# Minibinder substitutions against a Globodera BTB domain-containing protein

The target is a BTB domain-containing protein from Globodera.

Target sequence: MSRPNSLVERMKYLLDTGDGADVNFLVGQGDENELLPAHKAILIAASDVFTAMFRFDAENAKAAAAAAAGTAKEVGPVVITDMEVGVFKAMLNFIYADDLRGLNGGNAIAVLYAANKYNVSGLIKACVDFPKGELSNVFVAFDKTRFLGKEVGQIVIKTK

Starting binder: SIIEKIKKTYSKIKDPIGRLLFLLKVAKTLLYLAYKYRDDEEKFEKIESVMIELREFVEEVLKQ

Predicted starting complex, target first:
Amino acid sequence: MSRPNSLVERMKYLLDTGDGADVNFLVGQGDENELLPAHKAILIAASDVFTAMFRFDAENAKAAAAAAAGTAKEVGPVVITDMEVGVFKAMLNFIYADDLRGLNGGNAIAVLYAANKYNVSGLIKACVDFPKGELSNVFVAFDKTRFLGKEVGQIVIKTK
Amino acid sequence: SIIEKIKKTYSKIKDPIGRLLFLLKVAKTLLYLAYKYRDDEEKFEKIESVMIELREFVEEVLKQ
Repeated sequence: MSRPNSLVERMKYLLDTGDGADVNFLVGQGDENELLPAHKAILIAASDVFTAMFRFDAENAKAAAAAAAGTAKEVGPVVITDMEVGVFKAMLNFIYADDLRGLNGGNAIAVLYAANKYNVSGLIKACVDFPKGELSNVFVAFDKTRFLGKEVGQIVIKTK
Repeated sequence: SIIEKIKKTYSKIKDPIGRLLFLLKVAKTLLYLAYKYRDDEEKFEKIESVMIELREFVEEVLKQ
């Protein structure tokens, strides 16, 4: 198996495979739950909410291991029930790789909720800016349609 | 006018991001129609007129 050559590809590899994961999230509303492996160090780098969450977990696990010698209690997943799995995945894609391909007009408000909840400031900005960038892209695309359909004859005059 | 109906709907939406997402939906619809009717001069000109007005409105609201 060849190793990824870029930082972005290496982060995507870790997220996609769960290789080296040290936390699990059980995410979903109602019947659509999914277990998502993740990496605390990466989440901590992106979010002081995850930082606080995982510092408390480390203190509790250390205390529990000391107290419960011989009866290891497996740490259960972090349960997330206030958003759809796809929304949480879109947040993880941004955290790991600055990947916004999962962001669209249908989910931008929901992804903003997740970004606010976990204080992922780059994603908050991306969600706020998303409709502005998309509007610009639509107007550029329209200019190309208008240009090719209406002004082809005028271009011939101007260039020749 | 179509643009006045768009502006009226825009003003009823309270959420600032929701307002822009509404305009994005309208803009995408107009782009699709412009492509679909690109060979129908009469329909394309009507679509183009609304898109130009929409672009001007978007520029106005984004300055604020």

All structures and effects here are computed, not measured, with each effect drawn from a comparison of predicted interfaces.

1. The first mutant of the binder is p.Leu23Thr/p.Lys28Ile, both in helix 1. Leu23 grazes target Leu135, and Lys28 lies at the edge of target Glu134 and Val138. Predicted binding is much weaker, so the starting binder remains the working design. No reliable pose emerges, leaving the cause uncertain, although both new residues are β-branched and may suit a helix less well.

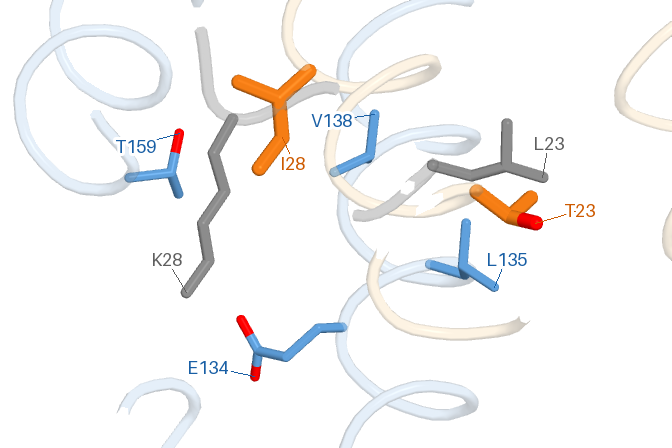
Binder p.Leu23Thr/p.Lys28Ile near target Glu134, Leu135 and Val138, with old side chains gray, new ones orange and target residues blue. These views use one predicted model apiece and draw its polar contacts as dashes; the description keeps to bonds found in a majority of the models.

2. In p.Leu24Asp/p.Ala27Met/p.Glu45Asp/p.Met51Ile, the outgoing Leu24 rests on target Glu134 and Leu135, Ala27 on Val138, and Met51 on Phe139 and Phe142. Glu45 has no lasting contact. The mutant is predicted to bind far worse and is dropped. It cannot be placed with confidence, but a carboxylate between a leucine and a glutamate is one plausible liability.

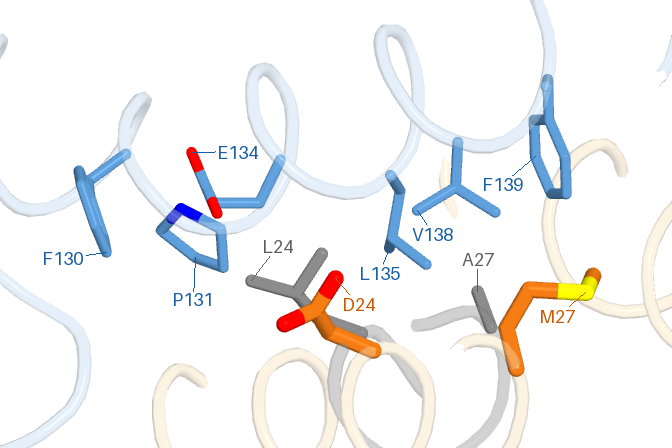
Binder p.Leu24Asp/p.Ala27Met beside target Glu134, Leu135, Val138 and Phe139.

3. Next comes p.Tyr35Thr/p.Glu45Arg. Tyr35 only brushes target Thr145, and Glu45 has no regular partner. Predicted affinity is essentially unchanged, and the working design stays. Thr35 makes the same glancing contact and Arg45 finds no partner, which probably explains why even a charge reversal is tolerated.

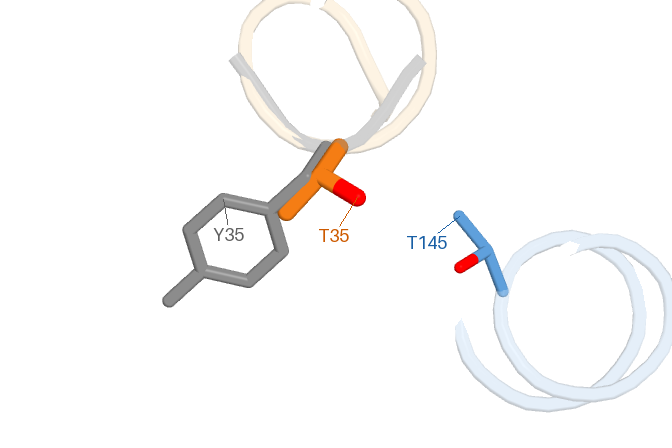
Binder p.Tyr35Thr beside target Thr145.

4. The pair p.Leu20Asn/p.Ala27Leu alters Leu20, which sits against target Pro131 and Lys132, and Ala27, which meets Val138. It is computed to be highly unfavorable and is discarded. Asn20 lies on target Pro131 and Leu135, a poor setting for a polar amide. Leu27 reaches Phe139 as well as Val138, but binder Leu31 loses Val138, suggesting crowding. Either substitution could be responsible.

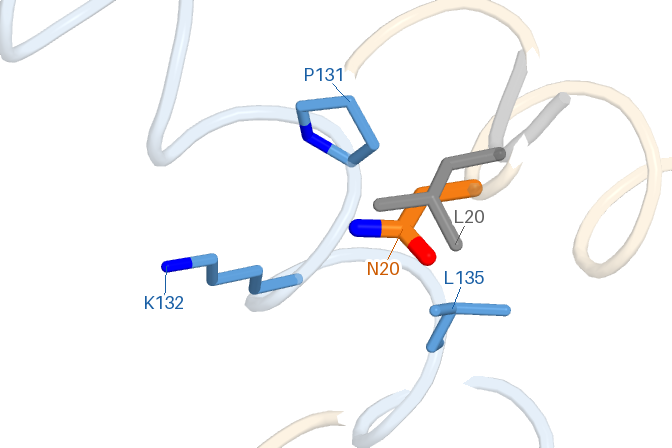
Binder p.Leu20Asn with target Pro131, Lys132 and Leu135.

5. Mutant p.Ile17Leu/p.Gly18Ala/p.Asp39Asn/p.Phe44Tyr replaces Ile17, which contacts target Val128, and Phe44, which leans on Arg146. Gly18 and the loop residue Asp39 do not engage the target. It is predicted to bind better and becomes the working design. Leu17 settles among target Ala108, Ile109, Leu112 and Pro131, Ala18 skims Ile109, Tyr44 meets Lys150, and Asn39 stays clear. Leucine filling a nonpolar patch and alanine steadying the helix are both reasonable explanations, though neither is tested alone.

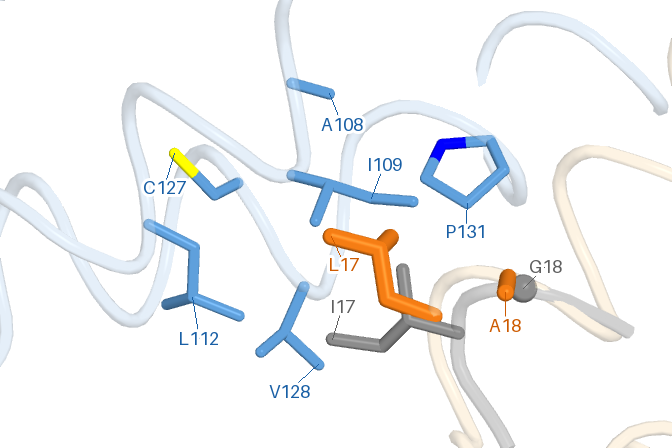
Binder p.Ile17Leu/p.Gly18Ala among target Ala108, Ile109, Leu112, Val128 and Pro131.

6. With p.Ala18Phe/p.Tyr44Trp, larger side chains replace Ala18, lightly touching target Ile109, and Tyr44, lying against Lys150. Predicted affinity decreases, and the pair is not kept. Phe18 presses on target Ile109, while Trp44 spreads over Phe142, Arg146 and Lys150. The added contact does not explain the loss; one of the rings may be too bulky.

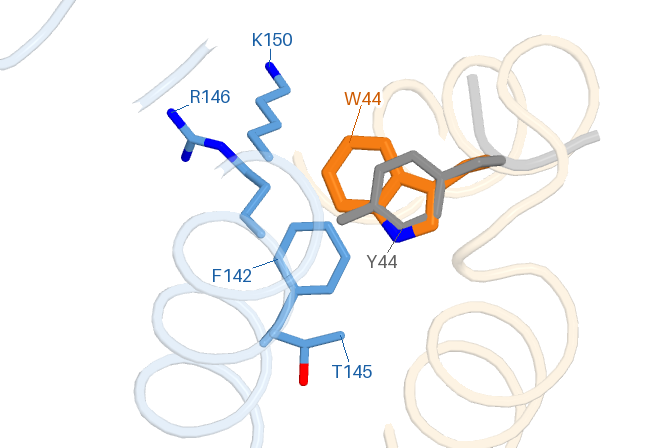
Binder p.Tyr44Trp near target Phe142, Arg146 and Lys150.

7. The substitutions p.Ala27Ile/p.Tyr32Glu/p.Ala34Ser/p.Tyr35Asn all fall in helix 1. In the working design, Ala27 touches target Val138, Ala34 touches Phe142, and both tyrosines rest on Ile157. Together they are predicted to destabilize the complex and are set aside. Ile27 adds target Phe139, and binder Lys28 gains a salt bridge to Glu134. However, Glu32 and Asn35 give up Ile157, and Ser34 hardly reaches Phe142, so lost nonpolar packing may outweigh the gains.

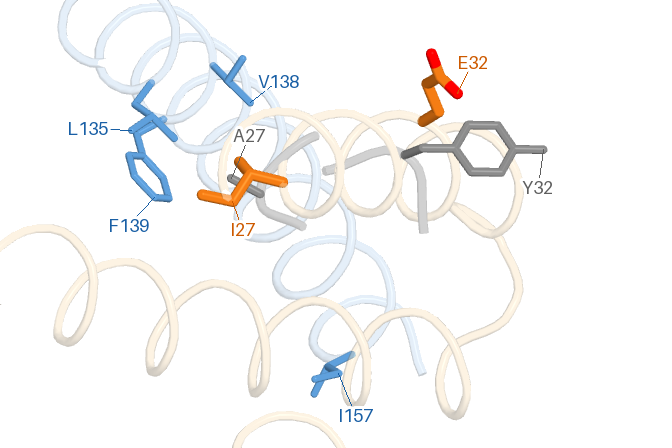
Binder p.Ala27Ile/p.Tyr32Glu with target Val138, Phe139 and Ile157.

8. Mutant p.Pro16Ile/p.Phe57Lys changes a residue in each helix, neither in steady contact with the target. Predicted binding is stronger, and this becomes the working design. The new residues also stay off the target, but binder Tyr10 now lies against target Leu112, Tyr113 and Asn116, while Leu20 loses Lys132 and Glu48 no longer packs against Arg146. The effect is presumably indirect. Removing proline may let helix 1 sit differently, though Lys57 could also contribute.

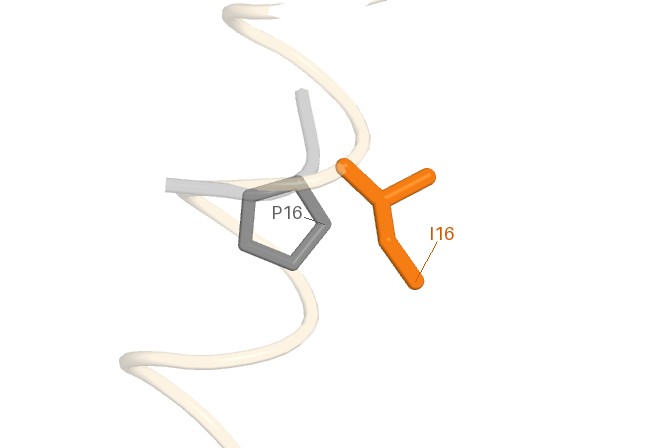
Binder p.Pro16Ile, with no target residue close enough to be drawn.

9. In p.Lys5Ser/p.Lys25Ala/p.Ala34Leu/p.Glu41Pro, only Ala34 starts at the interface, against target Phe142 and Thr145. The mutant is predicted to bind about equally well and is not adopted. Leu34 keeps only Phe142. Binder Tyr44 loses the hydrogen bonds it makes in the working design to target Thr145 and the Arg146 backbone, while Ile52 gains Phe142 and Leu20 regains Lys132. These exchanges may cancel out.

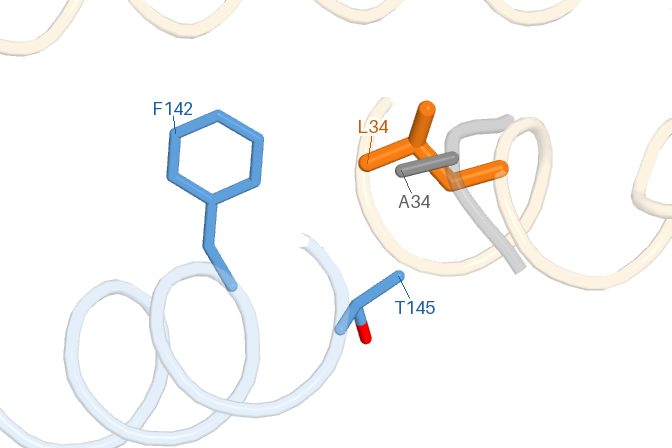
Binder p.Ala34Leu beside target Phe142 and Thr145.

10. The pair p.Leu17Asn/p.Arg55Glu acts on both helices. Leu17 nestles among target Ala108, Ile109, Leu112, Cys127 and Pro131. Arg55 lies on target Phe139, hydrogen-bonds to its backbone and forms a salt bridge with Asp143. Predicted affinity falls sharply, and the working design stands. Asn17 only skims the nonpolar patch, Glu55 puts a negative charge near Asp143, and binder Tyr10 loses its packing. Both substitutions look chemically mismatched, but their effects cannot be separated.

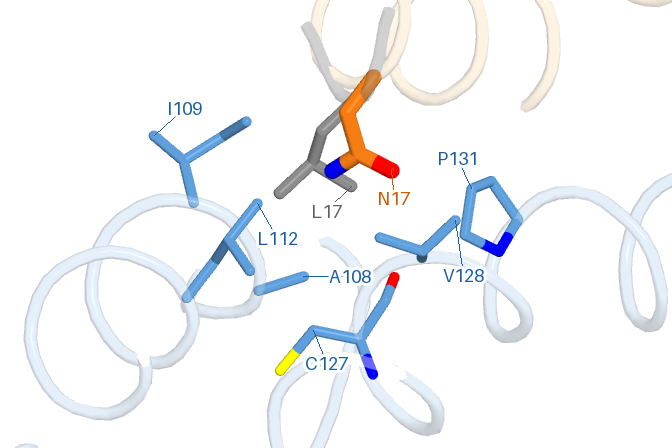
Binder p.Leu17Asn among target Ala108, Ile109, Leu112, Cys127 and Pro131.

11. Mutant p.Tyr10Arg/p.Leu24Met exchanges Tyr10, which covers target Leu112, Tyr113 and Asn116, and Leu24, which covers Pro131, Glu134 and Leu135. The change is computed to be neutral and is not carried forward. Arg10 keeps only Asn116, adding a hydrogen bond to its backbone. Met24 preserves leucine's contacts and adds target Phe130, so a flexible nonpolar chain seems to fit. Tyr10 appears replaceable, at least in this pairing.

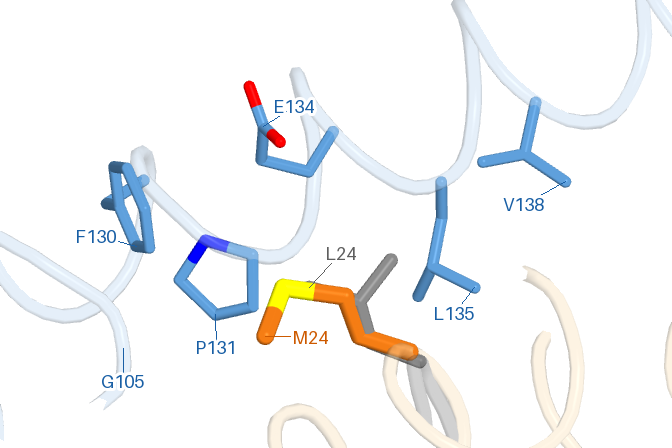
Binder p.Leu24Met with target Phe130, Pro131, Glu134 and Leu135.

12. In p.Leu24Tyr/p.Glu41Trp/p.Ile47Trp/p.Val58Ile, Leu24 begins on target Pro131, Glu134 and Leu135, Ile47 on Phe142, and Val58 on Leu135. Glu41 has no stable contact. This combination is predicted to destabilize the complex severely and is rejected. The binder shifts, and none of the new aromatic residues holds a contact, although Ile58 keeps target Leu135. Large rings at 24 or 47 may not fit the original pose.

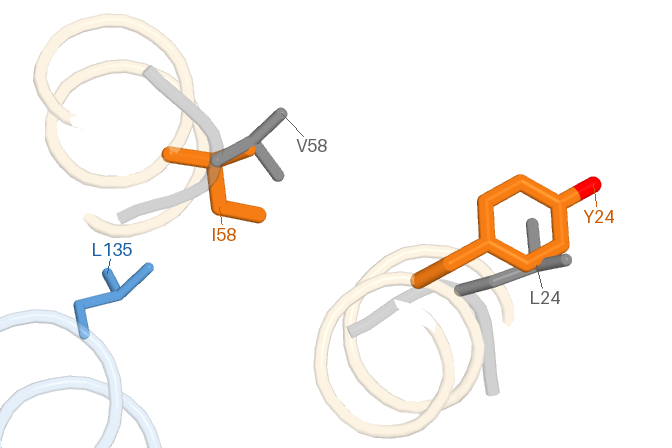
Binder p.Leu24Tyr/p.Val58Ile and target Leu135, with the old binder laid onto the new pose.

13. The set p.Lys14Trp/p.Leu17Met/p.Ala34Asn/p.Asn39Ser replaces Lys14 on target Ile109, Leu17 in the patch spanning Ala108 to Pro131, and Ala34 on Phe142 and Thr145. Asn39 is free of the target. The mutant is predicted to bind much worse and is dropped. Trp14 extends onto target Leu112 and Tyr113, apparently displacing binder Tyr10 from both and Ile13 from Leu112. Met17 loses Pro131, and Asn34 only grazes its neighbors. Crowding and looser packing may both contribute.

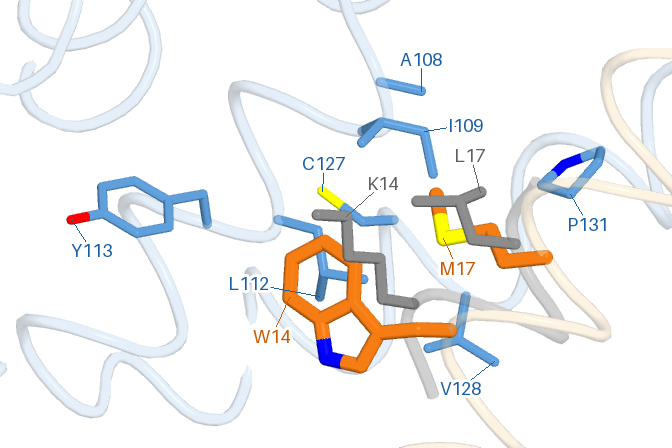
Binder p.Lys14Trp/p.Leu17Met near target Ile109, Leu112, Tyr113 and Pro131.

14. Mutant p.Ala34Leu/p.Asn39Asp again changes Ala34, next to target Phe142 and Thr145, along with the noncontacting loop residue Asn39. Predicted binding holds level, so the working design is retained. As in mutant 9, Leu34 keeps Phe142, binder Ile52 and Leu20 gain contacts, and Tyr44 loses its hydrogen bonds. The repeat suggests that leucine causes this rearrangement at little net cost.

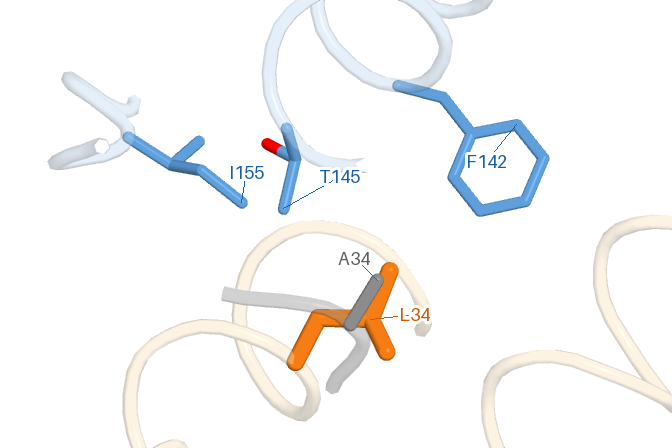
Binder p.Ala34Leu with target Phe142, Thr145 and Ile155.

15. With p.Leu17Phe/p.Arg55His, rings replace Leu17, in the target patch that includes Leu112, and Arg55, which engages Phe139 and Asp143. The pair is computed to be strongly unfavorable and is not kept. Phe17 trades target Leu112 for Val128, and binder Leu21 loses Pro131. His55 still rests on Phe139 but makes neither the backbone hydrogen bond nor the salt bridge. A poorer fit at 17, lost polar anchoring at 55, or both could account for this.

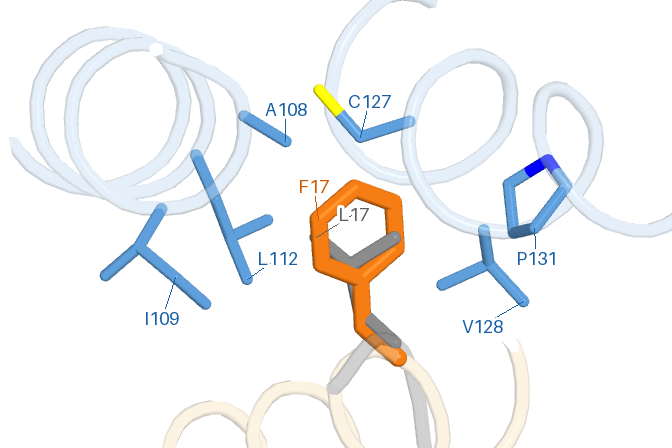
Binder p.Leu17Phe among target Ile109, Leu112, Val128 and Pro131.

16. Mutant p.Tyr44Phe/p.Leu54Val trims Tyr44, which packs against and hydrogen-bonds to target Thr145 and Arg146, and Leu54, which touches Phe139. Predicted affinity hardly moves, and the working design stays. Phe44 keeps the packing without the hydrogen bonds, and Val54 still reaches Phe139. The tyrosine hydroxyl seems dispensable, although new contacts, including binder Glu48 packing against target Arg146, may compensate.

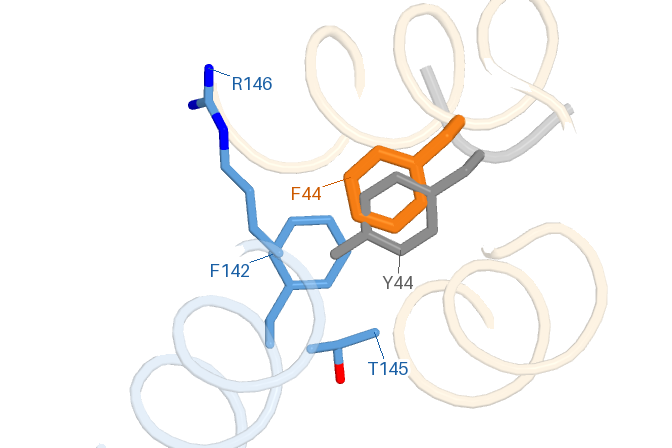
Binder p.Tyr44Phe beside target Phe142, Thr145 and Arg146.

The best design overall is mutant 8, carrying p.Pro16Ile/p.Ile17Leu/p.Gly18Ala/p.Asp39Asn/p.Phe44Tyr/p.Phe57Lys. It is predicted to bind far better than the starting binder, with a confidently modelled interface.

Final binder: SIIEKIKKTYSKIKDILARLLFLLKVAKTLLYLAYKYRNDEEKYEKIESVMIELREKVEEVLKQ

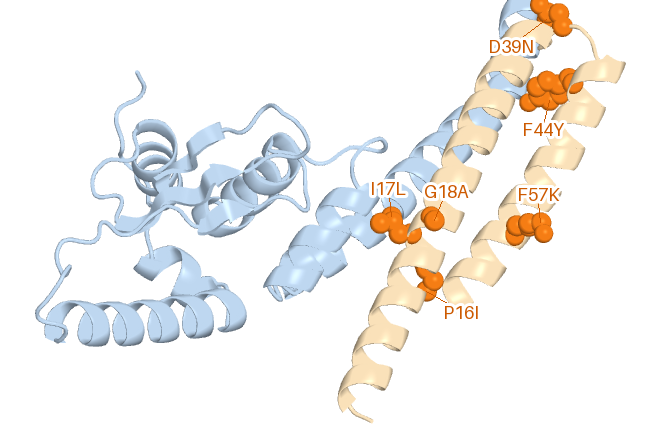
The whole final complex, with the target pale blue, the binder pale orange and side chains that differ from the start as orange spheres.

The predictions favor two binder helices laying mostly medium-sized nonpolar side chains along the target's helices. Because every mutant combines substitutions, individual preferences remain inferences. In helix 1, leucine is favored at 17, facing target Ala108, Ile109, Leu112, Cys127 and Pro131, supported by binder Ile13, Leu20 and Leu21. Position 24 takes leucine or methionine over target Pro131 to Leu135. Tyrosine or arginine serves at 10, near target Asn116. Alanine is favored at 18 and 27, and alanine or leucine at 34. A proline-free 16 and lysine at 57 are favored together, though neither touches the target.

Target Phe139 and Phe142 are covered by nonpolar binder residues Leu31, Ile47, Met51 and leucine or valine at 54. Binder Arg55 and Glu48 complement target Asp143 and Arg146, and tyrosine or phenylalanine suits 44. The predictions argue against polar residues at 17, 20, 24 and 34, large rings at 14, 17, 18, 24 and 47, tryptophan at 44, and giving up Arg55. Added contact alone is a poor guide, since several bulkier mutants reach new target residues yet are predicted to bind worse.